Target, a ferrochelatase from Kyanoviridae (possibly one domain of it): MKQEFLDAKFALIPNFISPEHAEQCASELRHTISIGNYESDWDVAPNASSISDPTFGLEIMCDKNSLINDIVGEYLVPTYCFSRIYRTGDSLPKHTDRAACEVSLTVHLDGDAEWLFACYDNELSLNPGDAVLYLGHVVPHYRVDPYKGKEYLQFFMHYVRTRGCHKEVYFDKRDMEVNEKKLMEELYGI

Starting minibinder: MKEELKEIMRELLKQGNNKLVRFALLFWLSLKKNAGKMSPEEVKRIAKEFKEAFFEVIDEALQ

Predicted structure:
């Protein structure tokens, strides 16, 4: 797994969390949405609901940090996690991500149809609790087709390398009450 | 404060990397939550000392 990741810049991780844990996370997301604690993603996925830094995601980021360090071969620190609940017809076009997503995972939680995830045009099928690890800043990634089911529940988790050129966006400081640029100046050198 | 933070962080790291990272993340979220109730100078000082402590402990561990 480690060498395959280092060569390809992505890897499928079966049972990254247990199917039972994935079910618990999905139930929590549905509850959070049912009480109105989400935002719309008009520009990316117009039917989707977005949740920033869900508690279960932050906990998984911390608990899995050492595993991801071992696969990547470098010490990583979290930047943020983000859940998007996609619905019928939603898509995710091919793209690469910003610096805070230098090392990324997408974790499948629940869905009523298969939805292939692609890295460098390699199509991957995920079961609940599976993840794809990829260098989100470098690897073009996308969902192959518009979603054909009713709901697709997943979350992303992101890290940066402590000895890389994106270290400065650890904990994705853009979520502070000050703007990201001003906060970075205050924390790194002012 | 920085040296006291480093001692705490070293102890947590001995218990496990997830303990250190969880402490650091919770500290940061607490600072974020309370930043509007603090002077900019207090926020800057605390954030700087925290950053130095956290990455110095990580660097020590990677040697």
């Amino acid at each position: 797994m480690k060498q395959e990741f280092l060569d390809a810049k992505f890897a499928l991780i079966p049972n990254f969390i247990s199917p039972e844990h994935a079910e618990q996370c999905a139930s929590e997301l549905r509850h959070t949405i049912s009480i109105g604690n989400y935002e719309s993603d008009w520009d990316v996925a117009p039917n989707a609901s977005s949740i920033s830094d869900p508690t279960f995601g932050l906990e998984i980021m911390c608990d899995k940090n050492s595993l991801i360090n071992d696969i990547v071969g470098e010490y990583l620190v979290p930047t943020y996690c983000f859940s998007r609940i996609y619905r019928t017809g939603d898509s995710l076009p091919k793209h690469t991500d910003r610096a805070a997503c230098e090392v990324s995972l997408t974790v499948h939680l629940d869905g009523d149809a298969e939805w292939l995830f692609a890295c460098y045009d390699n199509e991957l099928s995920l079961n609940p609790g599976d993840a794809v690890l990829y260098l989100g800043h470098v690897v073009p990634h996308y969902r192959v087709d518009p979603y054909k089911g009713k709901e697709y529940l997943q979350f992303f988790m992101h890290y940066v390398r402590t000895r890389g050129c994106h270290k400065e966006v650890y904990f994705d400081k853009r979520d502070m009450e000050v703007n990201e640029k001003k906060l970075m100046e205050e924390l790194y050198g002012i | 404060m920085k040296e006291e933070l480093k001692e705490i962080m070293r102890e947590l790291l001995k218990q496990g990397n997830n303990k250190l990272v969880r402490f650091a993340l919770l500290f940061w979220l607490s600072l974020k939550k309370n930043a509007g109730k603090m002077s900019p100078e207090e926020v800057k000082r605390i954030a700087k000392e925290f950053k130095e402590a956290f990455f110095e402990v990580i660097d020590e561990a990677l040697q």

The site spans the target's helical residues Leu58 to Asn69, strand residues Val77 and Pro78, and loops bearing Tyr75, Thr162, Arg163, Tyr170 and Phe171. The binder meets it with helices 2 and 3. All structures and binding outcomes here are computed, not measured.

Each candidate is built from, and compared with, the best design so far. Mutated residues are the binder's; the residues they contact are the target's.

Should serine in place of Asn17, a helix 2 residue that hydrogen-bonds to Tyr75 and rests against it, go into affinity maturation?

Result: No; predicted binding weakens. The candidate cannot be placed reliably, but serine may be too short to preserve the Tyr75 bond in this setting.

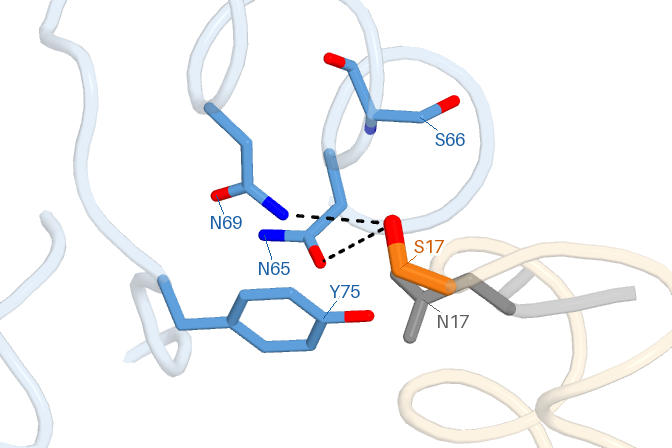
Serine in place of Asn17 near Asn65, Ser66, Asn69 and Tyr75, with the old side chain gray, the new one orange and target residues blue. The close-ups each come from a single predicted structure, whose polar contacts are dashed; some don't hold up in repeat predictions, and the text doesn't count them.

Leu25, in helix 2, lies against Leu58 and Phe171. Would phenylalanine in its place be worth keeping?

Result: No, modelled binding declines. The geometry is uncertain; a rigid ring may crowd a space that suits leucine.

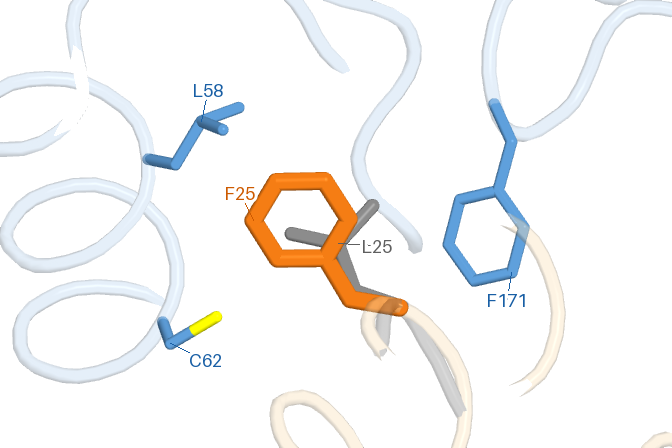
Phenylalanine in place of Leu25, overlaid on the earlier pose, near Leu58, Cys62 and Phe171.

In helix 2, Trp28 touches Phe171, Lys173 and Met176, while Lys32 touches Asp175 and Met176 and hydrogen-bonds to the Asp175 backbone. Do tyrosine in place of Trp28, phenylalanine in place of Lys32 and serine in place of Asn17, Tyr75's partner, push predicted affinity up or down?

Result: Down. No dependable binding mode emerges, and the loss cannot be assigned to one mutation.

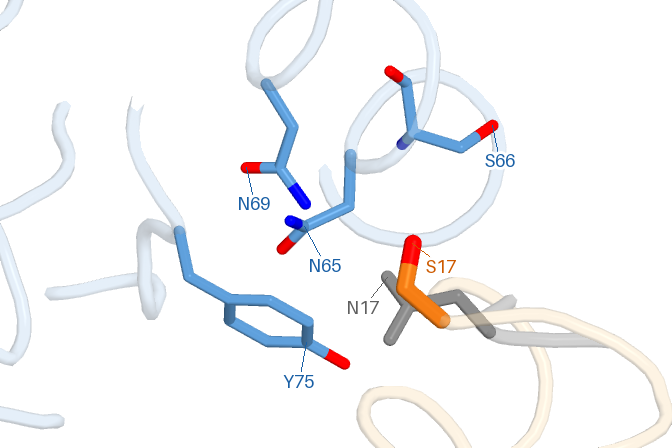
Serine in place of Asn17, with Asn65, Ser66, Asn69 and Tyr75.

Met9, in helix 1, has no lasting contact, Asn18 in helix 2 grazes Cys62 and Asp63, and Lys32 reaches Asp175 and Met176. Should glutamine in place of Met9, aspartate in place of Asn18 and alanine in place of Lys32 advance together?

Result: No; they seem to undermine computed binding. Placement is doubtful, though Asp18 might repel Asp63, and alanine offers little contact surface.

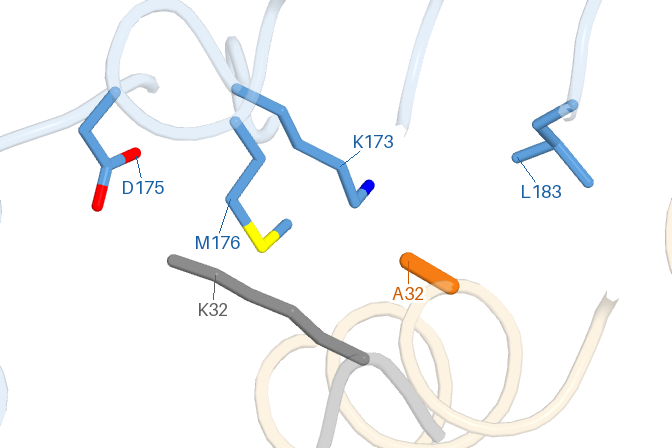
Alanine in place of Lys32, with Lys173, Asp175, Met176 and Leu183.

Asn18 skims Cys62 and Asp63, Arg22 in helix 2 touches Cys62 and forms a salt bridge with Glu59, and Phe55 in helix 3 covers Thr162, Lys167 and Tyr170. Would methionine in place of Asn18, tyrosine in place of Arg22 and valine in place of Phe55 be worth adopting?

Result: No, predicted binding falls sharply. The arrangement is unresolved; losing a positive charge, a broad ring or both could be responsible.

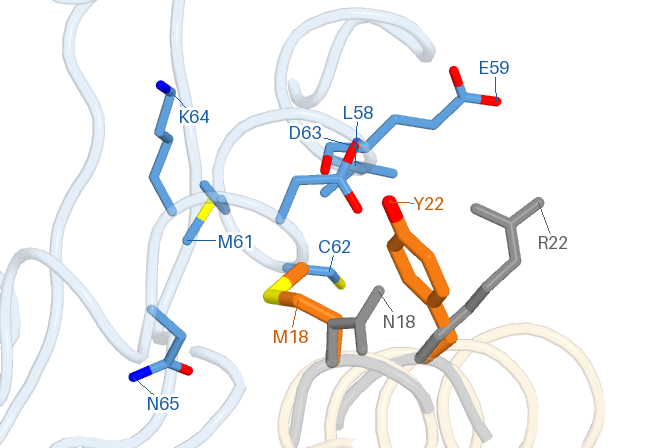
Tyrosine in place of Arg22 and methionine in place of Asn18, overlaid on the earlier pose, near Glu59, Cys62 and Asp63.

Phe54, in helix 3, sits against Val77 and Phe171. Does leucine in its place raise or lower modelled affinity?

Result: It lowers it greatly. No trustworthy contacts emerge, but leucine is also hydrophobic, so the ring's size and shape probably matter.

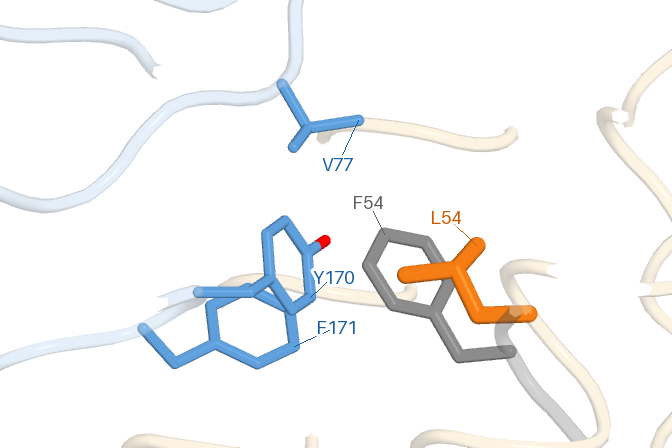
Leucine in place of Phe54, with Val77, Tyr170 and Phe171.

Should glutamine in place of Ala24, which touches Phe171 from helix 2, go forward?

Result: No; binding is predicted to suffer. The fit is uncertain, but a long polar side chain may be unwelcome so close to that ring.

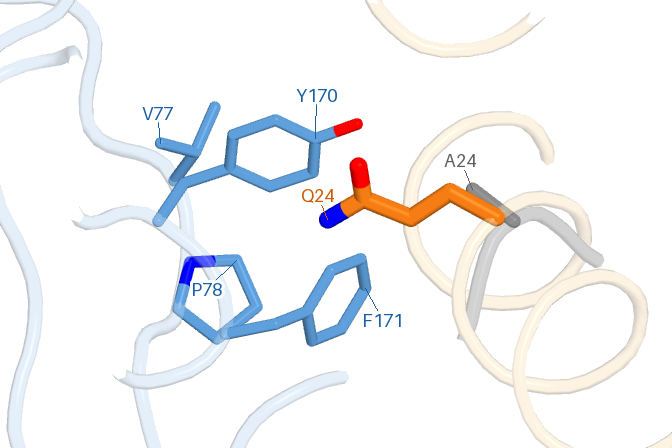
Glutamine in place of Ala24, with Val77, Pro78, Tyr170 and Phe171.

Leu25 and Trp28 both contact Phe171, the former also meeting Leu58, the latter Lys173 and Met176. Would phenylalanine in place of Leu25 with tyrosine in place of Trp28 be worth keeping?

Result: No, computed binding declines, with no settled orientation. Phe25 also loses alone, so tyrosine need not be the cause.

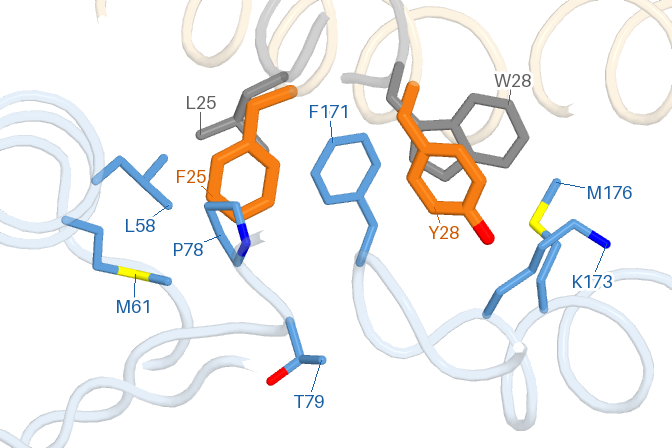
Phenylalanine in place of Leu25 and tyrosine in place of Trp28, with Leu58, Phe171, Lys173 and Met176.

Asn17 bonds to Tyr75, Arg22 pairs with Glu59, and Lys51 in helix 3 lies along Tyr170. Which way do leucine in place of Asn17, glutamate in place of Arg22 and methionine in place of Lys51 move predicted affinity?

Result: Far down. The structure is unreliable and the effects inseparable, though reversing a charge beside acidic Glu59 is a plausible culprit.

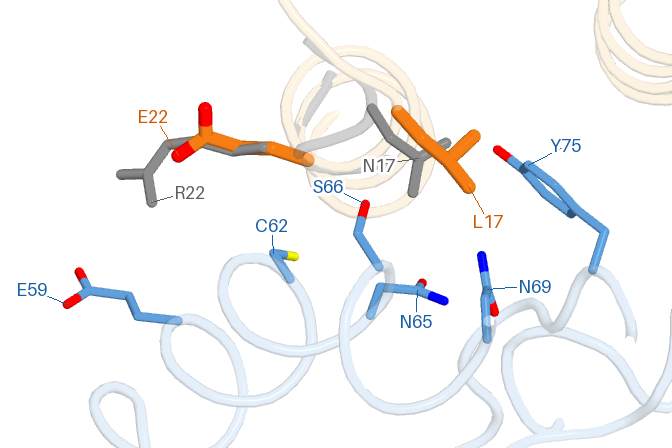
Leucine in place of Asn17 and glutamate in place of Arg22, overlaid on the earlier pose, near Glu59, Cys62 and Tyr75.

Asp59, in the binder's helix 3, only brushes Arg163. Should glutamine in its place advance?

Result: No; modelled binding drops steeply, leaving placement unclear. So faint a contact does not explain this, though longer-range attraction to Arg163 might contribute.

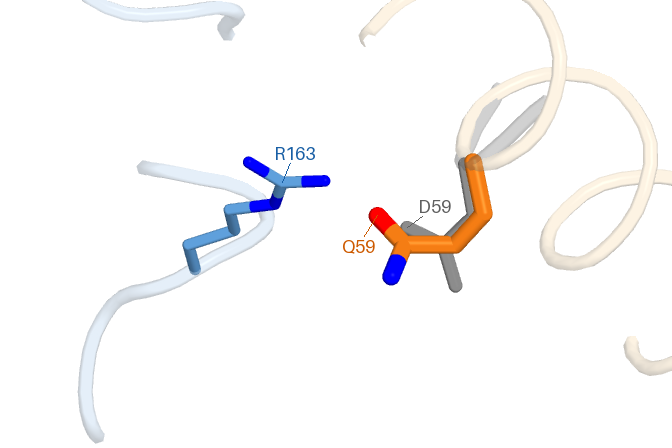
Glutamine in place of Asp59, overlaid on the earlier pose, near Arg163.

Would isoleucine in place of Lys51, which leans on Tyr170, be worth adopting?

Result: No, predicted binding is much weaker. Without a credible arrangement the reason is speculative: branched, uncharged isoleucine may lack both lysine's reach and its attraction to nearby acidic residues.

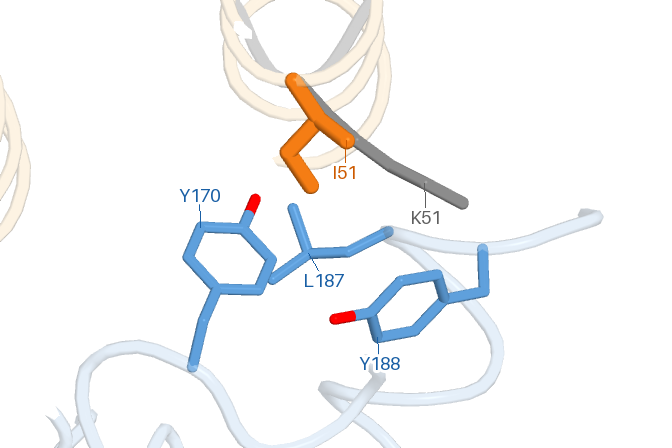
Isoleucine in place of Lys51, overlaid on the earlier pose, near Tyr170, Leu187 and Tyr188.

Lys32 engages Asp175 and Met176, and Leu62, ending helix 3, touches Tyr75 and Arg163. Do phenylalanine in place of Lys32 and glutamine in place of Leu62 push computed affinity up or down?

Result: Up, and both carry forward. Phe32 meets Leu183. Gln62 keeps leucine's contacts and hydrogen-bonds to Thr162, to the Tyr75 backbone and, through its own backbone, to Arg163. Elsewhere, Asn18 settles against Cys62 and Asp63, bonding to the latter's backbone, while Asn17 loses its Tyr75 bond. An amide plausibly suits these polar loops, but neither mutation is tested alone.

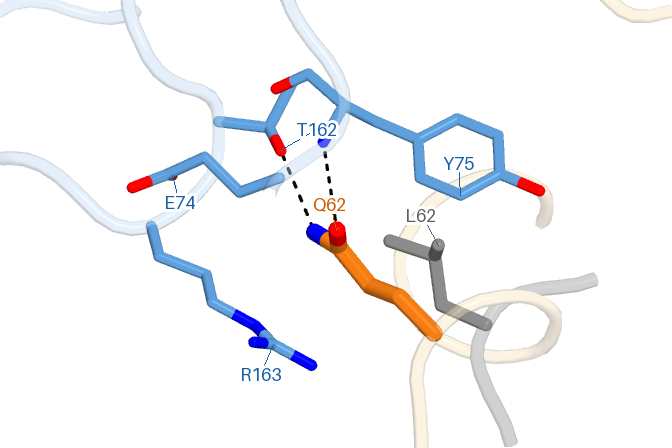
Glutamine in place of Leu62, with Glu74, Tyr75, Thr162 and Arg163.

Ala24 touches Phe171, and Gln62 bonds to Tyr75, Thr162 and Arg163. Should glutamine in place of Ala24 and leucine in place of Gln62 go into the next round?

Result: No; they seem to undermine predicted binding severely, and the docking becomes doubtful. Gln24 has already lost alone, and leucine cannot make side-chain hydrogen bonds, so both may contribute.

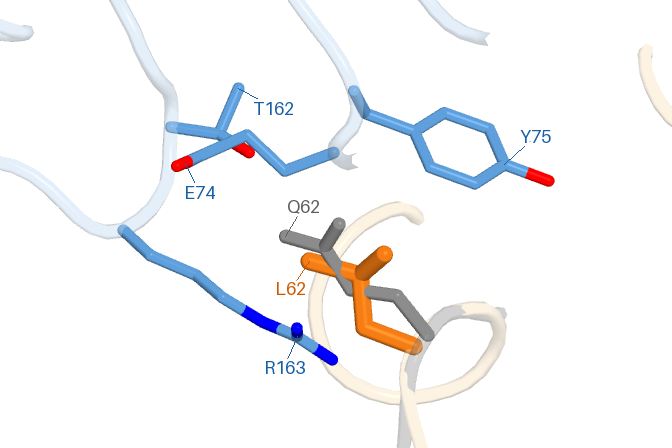
Leucine in place of Gln62, overlaid on the earlier pose, near Tyr75, Thr162 and Arg163.

In the best design so far, Asn17 simply rests against Tyr75. Would serine in its place be worth keeping?

Result: Yes, modelled binding improves, and serine stays. It retains the Tyr75 contact and hydrogen-bonds to Asn65, Asn69 and the Ser66 backbone; the binder's Leu13 also reaches Tyr75. This same mutation loses in the starting design. Perhaps, with asparagine's Tyr75 bond already gone, there is less to sacrifice, and a compact hydroxyl fits the polar niche.

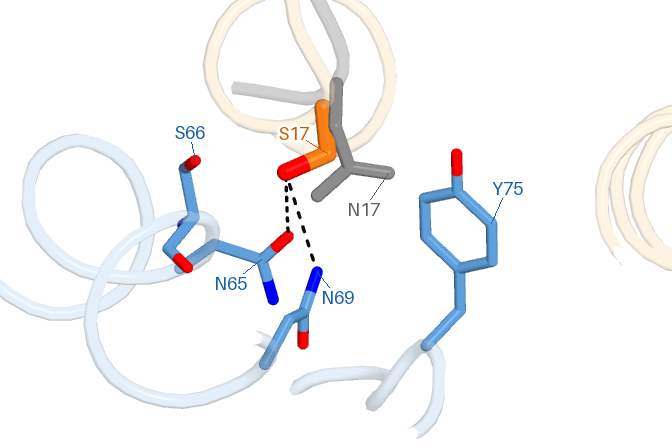
Serine in place of Asn17, beside Asn65, Ser66, Asn69 and Tyr75.

Val21, in helix 2, touches Cys62, Asn65 and Pro78; Trp28 now meets Tyr170, Phe171 and Ile190; Arg45, in helix 3, has no stable contact. Do threonine in place of Val21, tyrosine in place of Trp28 and glutamine in place of Arg45 raise or lower predicted affinity?

Result: They raise it, and all are kept. Thr21 preserves valine's packing and adds hydrogen bonds to Asn65 and Tyr75, likely because it offers a hydroxyl in a similar shape. Tyr28 trades Ile190 for Lys173, and Gln45 stays off the interface. Tyr75 gains contact with the binder's Leu20 and Ser17 backbone but loses Leu13 and Ala61. No single mutation can claim the gain.

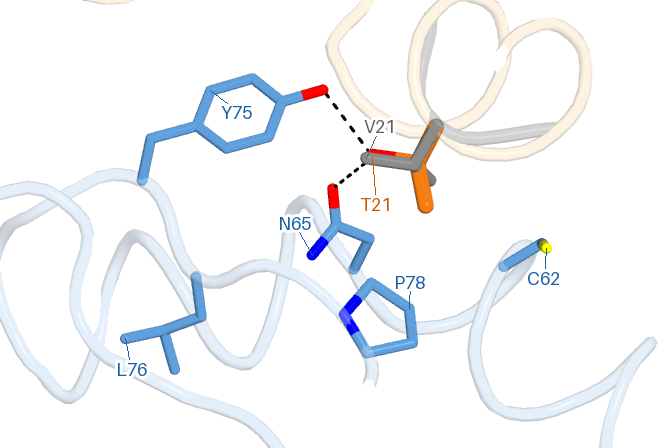
Threonine in place of Val21, with Cys62, Asn65, Tyr75 and Pro78.

That candidate is the best overall, with a confidently modelled interface and predicted binding far better than at the start: MKEELKEIMRELLKQGSNKLTRFALLFYLSLFKNAGKMSPEEVKQIAKEFKEAFFEVIDEAQQ

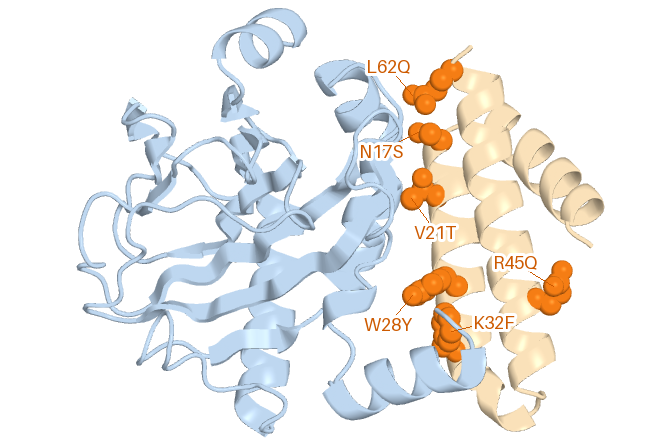
The final complex, with the target pale blue, the binder pale orange and side chains that differ from the start as orange spheres.

The predictions favor a hydrophobic center bordered by hydrogen bonds. On the binder, keep small Ala24, aliphatic Leu25 and aromatic Phe54 by the target's Leu58, Val77 and Phe171 patch. The best design adds rings around it: Phe50 on Phe171, Tyr28 and Phe55 on Tyr170, and Phe32, now on Met176.

Around the target's Asn65, Tyr75 and Thr162, the favored binder residues are polar: Ser17, Asn18, Thr21 and Gln62. Serine helps only once Phe32 and Gln62 are present, and the evidence for the others comes from combined mutations.

The predictions also favor retaining the binder's Arg22 and Lys51, which finish in salt bridges with the target's Asp63 and Glu168 respectively, along with its Asp59. They disfavor added bulk at binder positions 24 and 25, leucine at 54, isoleucine at 51 and, more tentatively, acidic residues at 18 or 22.